# Editing a minibinder against a DUF7716 protein

The target was a DUF7716 domain-containing protein from Cystobacterineae.

Target sequence: MDKLLSLGEVLVHINECHWEDFLYAEGRPPWTVETRCVVIERDPYSDELPEAAKALSLVPVLQVSDVKSVVRNAKQQRPDVSTEDLVRALTFYFQKDAYIDFGLES

Starting binder sequence: MSAFEEALREFRDEEEEFERWFREHLGSPEDGPAREEYREIFAEYLVDVYERHRDASPEDRRRAFRHLLEIFRRDLRRYLRSRRLLRR

The two are predicted to dock like this:
Amino acid sequence: MDKLLSLGEVLVHINECHWEDFLYAEGRPPWTVETRCVVIERDPYSDELPEAAKALSLVPVLQVSDVKSVVRNAKQQRPDVSTEDLVRALTFYFQKDAYIDFGLES
Amino acid sequence: MSAFEEALREFRDEEEEFERWFREHLGSPEDGPAREEYREIFAEYLVDVYERHRDASPEDRRRAFRHLLEIFRRDLRRYLRSRRLLRR
Repeated sequence: MDKLLSLGEVLVHINECHWEDFLYAEGRPPWTVETRCVVIERDPYSDELPEAAKALSLVPVLQVSDVKSVVRNAKQQRPDVSTEDLVRALTFYFQKDAYIDFGLES
Repeated sequence: MSAFEEALREFRDEEEEFERWFREHLGSPEDGPAREEYREIFAEYLVDVYERHRDASPEDRRRAFRHLLEIFRRDLRRYLRSRRLLRR
């Protein structure tokens, strides 16, 4: 059984994750820092969820490469960005198919 | 020869196609910082793909490289979408 992590911990440590892997999370957006999730390898040519994700009733979020892009963009806007704001940025990116602008949401 | 140079030699046609697309969509001076960032990340990921698949068949390496290119095309479209949304 793959280890569940908090979304906040994953986002803080996203540079340690391999960009080809995929993020799966508990529940629909919006997510929180405490949202349970896993990062695992996914067959890019299959729409089937990995067995670990099925077993834990997780839903697909984004490939890690996209998550890295979200975190990188957020830190470029606010070098001291909070973990809560990273989760907001991830949610925005997923829902709007675009990067969040923290200046517009302050 | 570096892994980056080896990968580019093997995937010359694919890289040339990507560069043409990349210039068409990020050719404007206002996109200079984004161009630099994408090239840096691309170089990093290309080396990773080549090293991870060094012992794979040529077909599998090409498939991995094409997947890398699609990731960049997808994210670039999102960057361009974000730029359009910020222009009111």

All structures and binding changes described here were predicted by computation, and none was checked by experiment.

## L68Y, R81M and S82Y

The first mutant changed three residues in the binder's third helix. Leu68 had rested against target Trp19 and Arg81 against target Asp97, while Ser82 had touched target Tyr99 and hydrogen-bonded to its backbone.

Predicted affinity decreased sharply, and the starting sequence remained the working design. The mutant could not be placed reliably on the target. Two bulky tyrosines may have crowded the interface, but no single edit could be blamed.

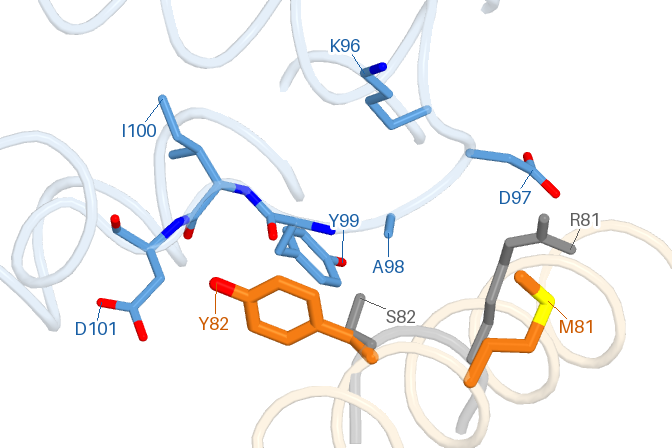
S82Y and R81M overlaid on the earlier pose near target Asp97 and Tyr99, with old side chains in gray, new ones in orange and target residues in blue. Throughout, dashed lines are the polar contacts of just the one model drawn; only those that persist from model to model count as bonds in the text.

## D48E, V49I and L85D

In helix 2, binder Val49 had sat against target Trp19, which Asp48 only grazed. Binder Leu85, in helix 3, had brushed target Ala98.

The edits decreased predicted affinity and were dropped. With no dependable model of the complex, it was unclear whether the larger side chains near Trp19 or the new charge at position 85 mattered more.

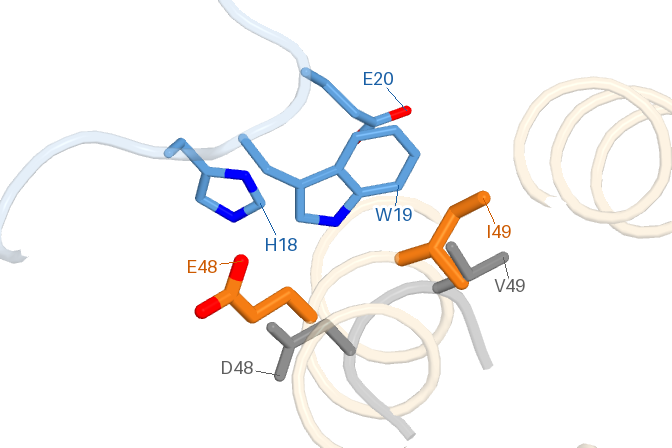
D48E and V49I beside target His18, Trp19 and Glu20.

## D60N

Binder Asp60, in helix 3, had made no steady contact with the target. Asparagine kept its size while removing its negative charge.

Predicted affinity increased, and D60N entered the working design. Asn60 lay against target Tyr45. Elsewhere, binder His53 gained a hydrogen bond to target Glu20, and binder Ile71 met target Gln63. A neutral amide may be easier than a carboxylate to settle beside an aromatic ring in an acidic target loop.

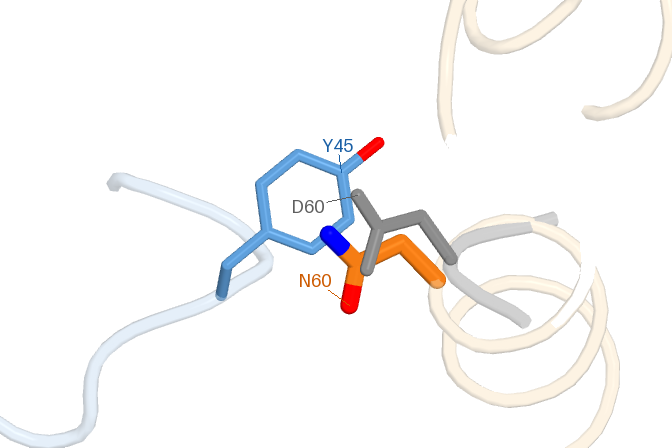
D60N near target Tyr45, with the old binder overlaid on the new pose.

## R52Y, R81V and L85M

Binder Arg52, in helix 2, had hydrogen-bonded to target His18 and formed salt bridges with target Glu20 and Glu41. In helix 3, Arg81 had bonded to the backbone of target Asp97 and touched Ala98, which binder Leu85 skimmed.

This combination decreased predicted affinity and was not kept. No reliable pose emerged. Removing two arginines that faced acidic residues was a plausible cause, though the edits' effects could not be separated.

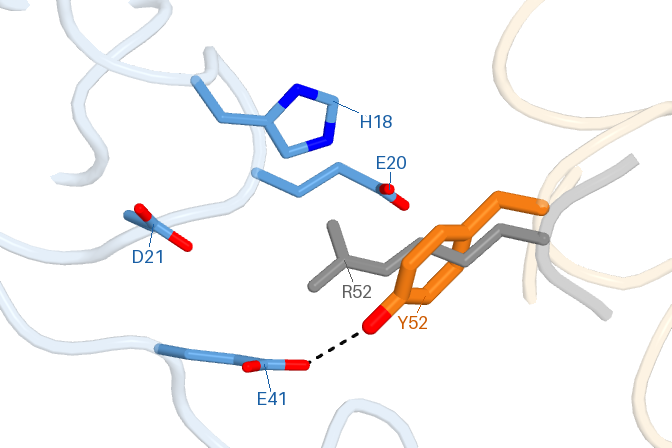
R52Y among target His18, Glu20, Asp21 and Glu41.

## E37D, R78H and R81K

Binder Glu37, in helix 2, had formed a salt bridge with target Arg72. In helix 3, Arg78 had paired with target Asp66 and Asp97 and hydrogen-bonded to Tyr93, while binder Arg81 had held the Asp97 backbone.

Predicted affinity increased greatly, and all three edits joined the working design. His78 nestled against target Tyr93, Asp97 and Tyr99, hydrogen-bonding to Tyr93 and to both the side chain and backbone of Asp97. Binder Asp37 and Lys81 hardly reached the target.

Contacts along helix 2 shifted too. Binder Tyr45 gained a backbone hydrogen bond with target Trp19 and contact with Lys68, while binder Asp48 and Arg52 lost their hydrogen bonds to Trp19 and His18, respectively. A compact polar ring may suit the tyrosine-lined site better than a long arginine, but the credit belonged to the edits as a group.

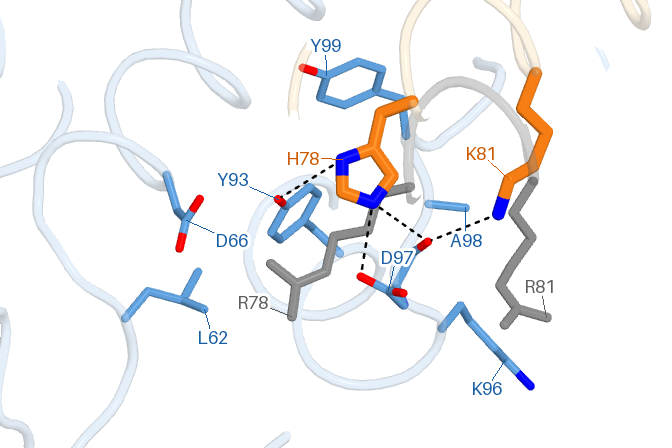
R78H and R81K near target Asp66, Tyr93, Asp97 and Tyr99.

## V49F, I71A and H78K

Binder Val49 and Ile71 had both leaned on target Trp19, with Ile71 also touching target Ser65. Binder His78 had occupied the site formed by target Tyr93, Asp97 and Tyr99.

A decrease in predicted affinity left the working design unchanged. Phe49 and Ala71 made only glancing contacts. Lys78 formed a salt bridge with Asp97 but lacked histidine's hydrogen bonds and its contact with Tyr99. Looser packing here and around Trp19 probably outweighed the hydrogen bonds gained elsewhere on helix 3.

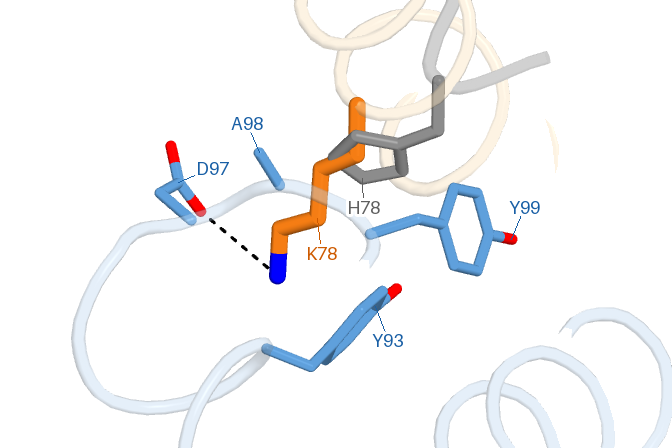
H78K beside target Tyr93, Asp97 and Tyr99.

## D48Y, N60D and A64S

Binder Asp48 had touched target His18 and Trp19, with a backbone hydrogen bond to His18. Binder Asn60 had rested on target Tyr45, and Ala64, also in helix 3, had just reached target Glu20.

Predicted affinity decreased steeply, and the mutant was discarded. It had no trustworthy pose. N60D reversed an earlier gain and probably contributed, while the roles of the other edits remained unresolved.

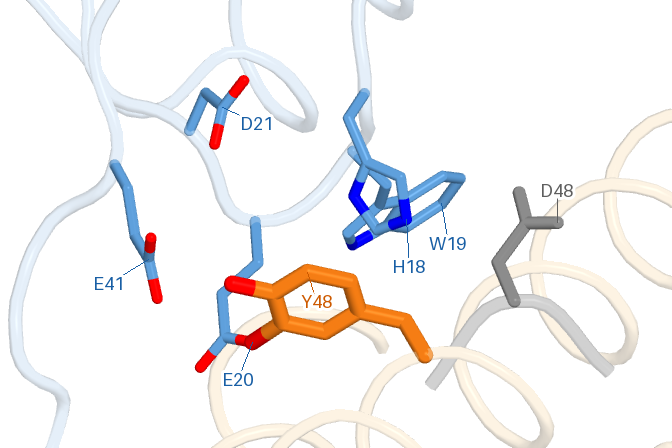
D48Y near target His18, Trp19 and Glu20.

## Y38F

Binder Tyr38, in helix 2, had no lasting contact with the target. Phenylalanine retained its ring and removed the hydroxyl group.

The edit increased predicted affinity and became part of the working design. Phe38 made no steady target contact either, so the interface contacts did not explain the gain. A more hydrophobic ring might have improved packing within the binder.

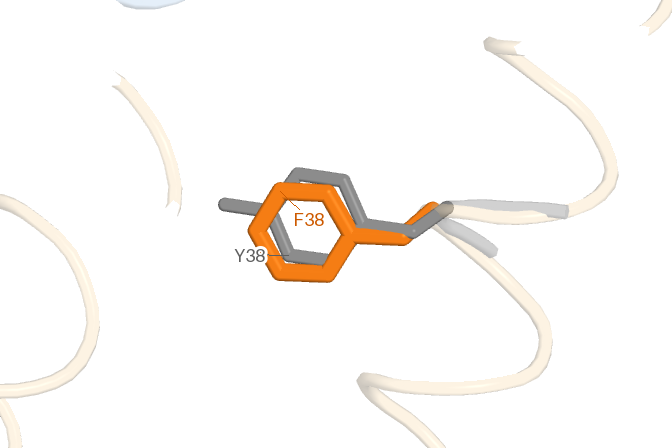
Y38F, with no target residue close enough to be drawn.

## R52F

Binder Arg52 had lain against target His18 and Glu41 and formed salt bridges with target Glu20 and Asp21. This edit substituted an uncharged aromatic ring.

There was a large decrease in predicted affinity, so arginine stayed. Although the new complex could not be modelled with confidence, this acidic patch probably favors a positive partner. That would also fit the earlier mutant containing R52Y.

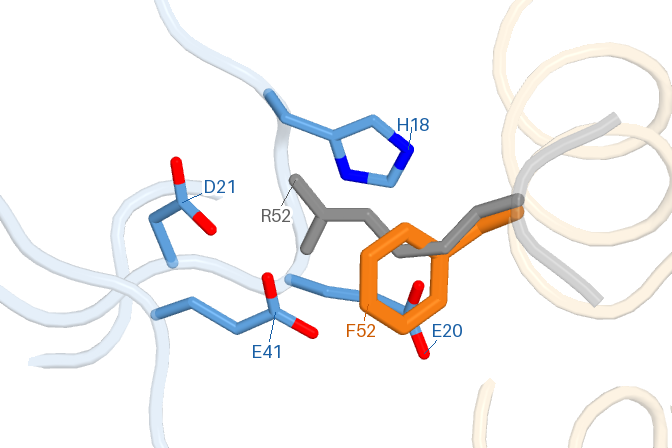
R52F overlaid on the earlier pose beside target His18, Glu20, Asp21 and Glu41.

## Y45E

The binder's own Tyr45, in helix 2, had pressed against target Trp19 and Lys68. It had also made a backbone hydrogen bond with Trp19 and a hydrogen bond to target Arg72.

With glutamate there, predicted affinity decreased sharply, and the edit was rejected. No convincing pose was found. Glutamate could in principle pair with the nearby lysine or arginine, but that apparently did not replace the broad packing surface of a tyrosine.

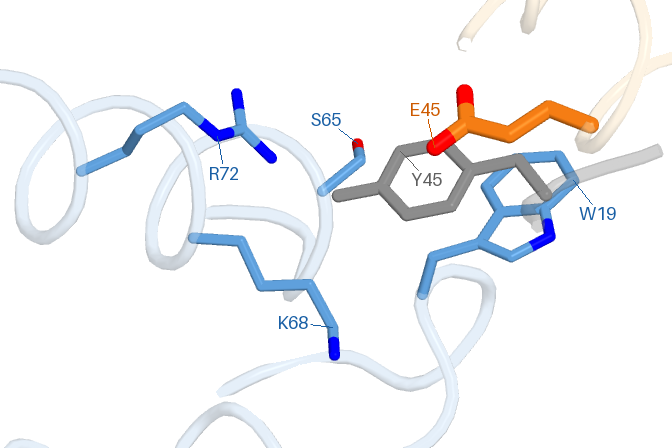
Y45E among target Trp19, Ser65, Lys68 and Arg72.

## I41V

Binder Ile41, in helix 2, had rested against target Arg72. Valine shortened the branched side chain by one carbon.

Predicted affinity was essentially unchanged, and the working design kept isoleucine. Val41 still reached Arg72, suggesting that the extra carbon added little to this contact.

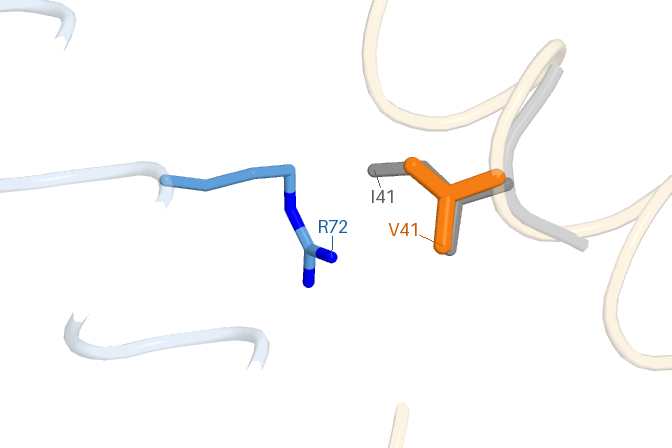
I41V next to target Arg72.

## D75R

Binder Asp75, in helix 3, had hydrogen-bonded to target Ser69 while sitting near another negative residue, target Asp66. Arginine reversed the charge and lengthened the side chain.

Predicted affinity decreased greatly, so aspartate was retained. Arg75 touched Ser69 but hydrogen-bonded to the backbone of target Ser65 instead, and binder Asp37 gained a salt bridge with target Arg72. These contacts did not readily explain so large a loss. A short side chain bonded to Ser69 may matter more than relieving the charge repulsion.

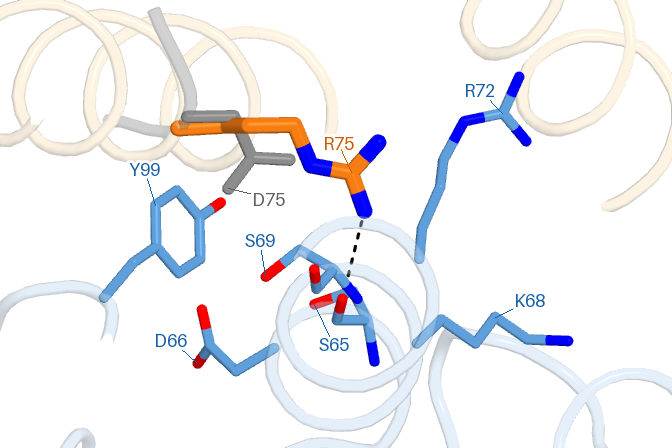
D75R near target Ser65, Asp66 and Ser69.

## P33L

Binder Pro33, early in helix 2, had made no steady target contact. Leucine replaced its rigid ring with a flexible hydrophobic side chain.

The result was a steep decrease in predicted affinity, and proline stayed. Leu33 also lacked a steady partner on the target, leaving the loss unexplained by contacts. Proline often suits the start of a helix and may have helped position this one.

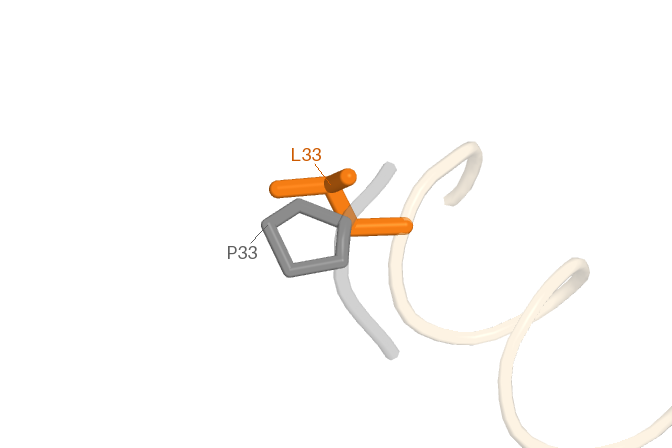
P33L, with no target residue near enough to show.

## Y45S

This edit put a small hydroxyl-bearing residue in place of binder Tyr45, which had contacted target Trp19, Lys68 and Arg72.

Predicted affinity decreased by a wide margin, and the working design stood. The mutant had no dependable pose. Together with Y45E, the result suggested that this position needs the ring's bulk and reach, which neither polar replacement supplied.

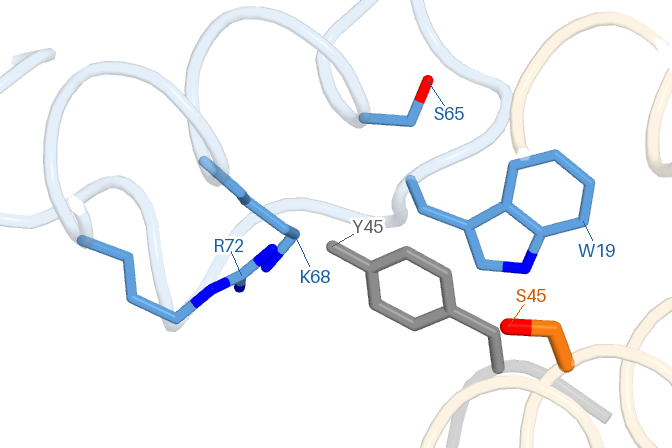
Y45S beside target Trp19, Lys68 and Arg72.

## D48I

Binder Asp48 had sat against target His18 and Trp19 and made a backbone hydrogen bond with His18. Isoleucine introduced a branched, nonpolar side chain.

The swap decreased predicted affinity sharply and was not carried forward. Its contacts could not be assigned reliably. Earlier mutants containing glutamate or tyrosine here had also lost ground, though alongside other edits, so a short polar residue may fit this target loop best.

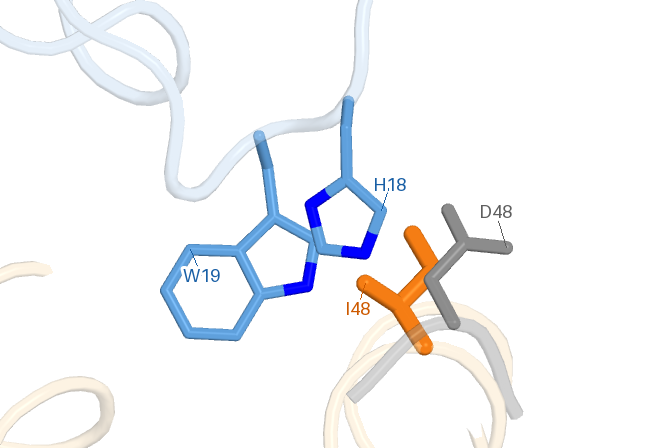
D48I overlaid on the earlier pose next to target His18 and Trp19.

## I41V, Y45E and D75R

Binder Ile41 had touched target Arg72, binder Tyr45 had spanned target Trp19, Lys68 and Arg72, and binder Asp75 had bonded to target Ser69.

Together the edits decreased predicted affinity greatly, and none was kept. Val41 only grazed Arg72. Glu45 touched Trp19 and hydrogen-bonded to target Ser65, while Arg75 bonded to Ser65 and formed a salt bridge with target Asp66. That charge pair apparently could not make up for losing Tyr45 and Asp75, each of which had been costly to replace alone.

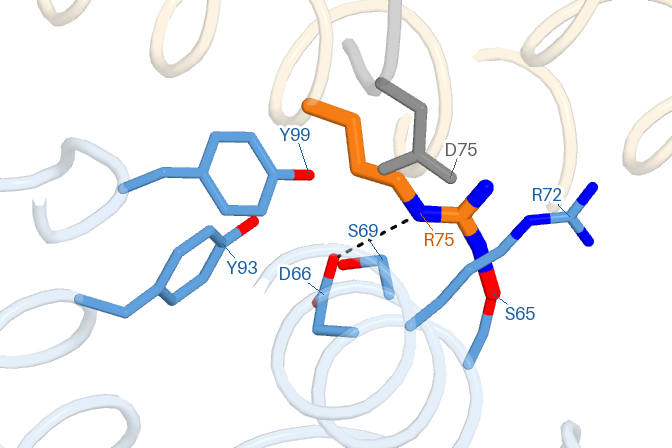
D75R in the combined mutant, near target Ser65, Asp66 and Ser69.

## P33L, Y45E and D75R

Binder Pro33 had no steady partner on the target, whereas binder Tyr45 had engaged target Trp19, Lys68 and Arg72. Binder Asp75 had hydrogen-bonded to target Ser69.

Predicted affinity showed a large decrease, leaving the working design as it was. No reliable complex emerged. Each edit had been unfavorable alone, and nothing suggested that they compensated for one another.

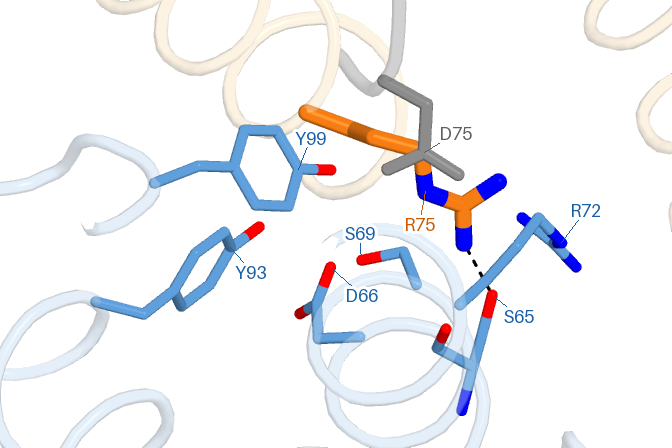
D75R with target Ser65, Asp66, Ser69 and Arg72.

## The final design and what the target wants

The best design carried E37D, Y38F, D60N, R78H and R81K. Its predicted affinity was far higher than that of the starting binder, and its interface was modelled with confidence.

Final binder sequence: MSAFEEALREFRDEEEEFERWFREHLGSPEDGPAREDFREIFAEYLVDVYERHRDASPENRRRAFRHLLEIFRRDLRHYLKSRRLLRR

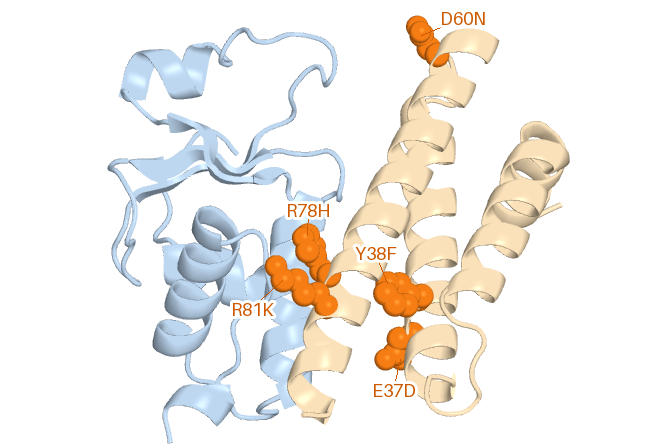
The final complex, with the target in pale blue, the binder in pale orange and side chains that differ from the start as orange spheres.

The predictions favored a binder that surrounds target Trp19 with an aromatic residue, Tyr45, and the aliphatic residues Val49, Leu68 and Ile71. Beside that cluster, they favored a short polar Asp48 against target His18 and a positive Arg52 facing target Glu20, Asp21 and Glu41. Either isoleucine or valine served at binder position 41, against target Arg72.

Along helix 3, the preferred residues were neutral Asn60 against target Tyr45 and short Asp75 bonded to target Ser69. Binder His78 fitted among target Tyr93, Asp97 and Tyr99, although its contribution was never isolated. Binder Pro33 and Phe38 were favored even without steady target contacts.

The predictions argued against removing the ring at binder position 45, making position 48 hydrophobic, trading the charge at 52 for an aromatic ring, or replacing Pro33 with leucine. They also disfavored arginine at 75, however inviting the nearby negative charge looked.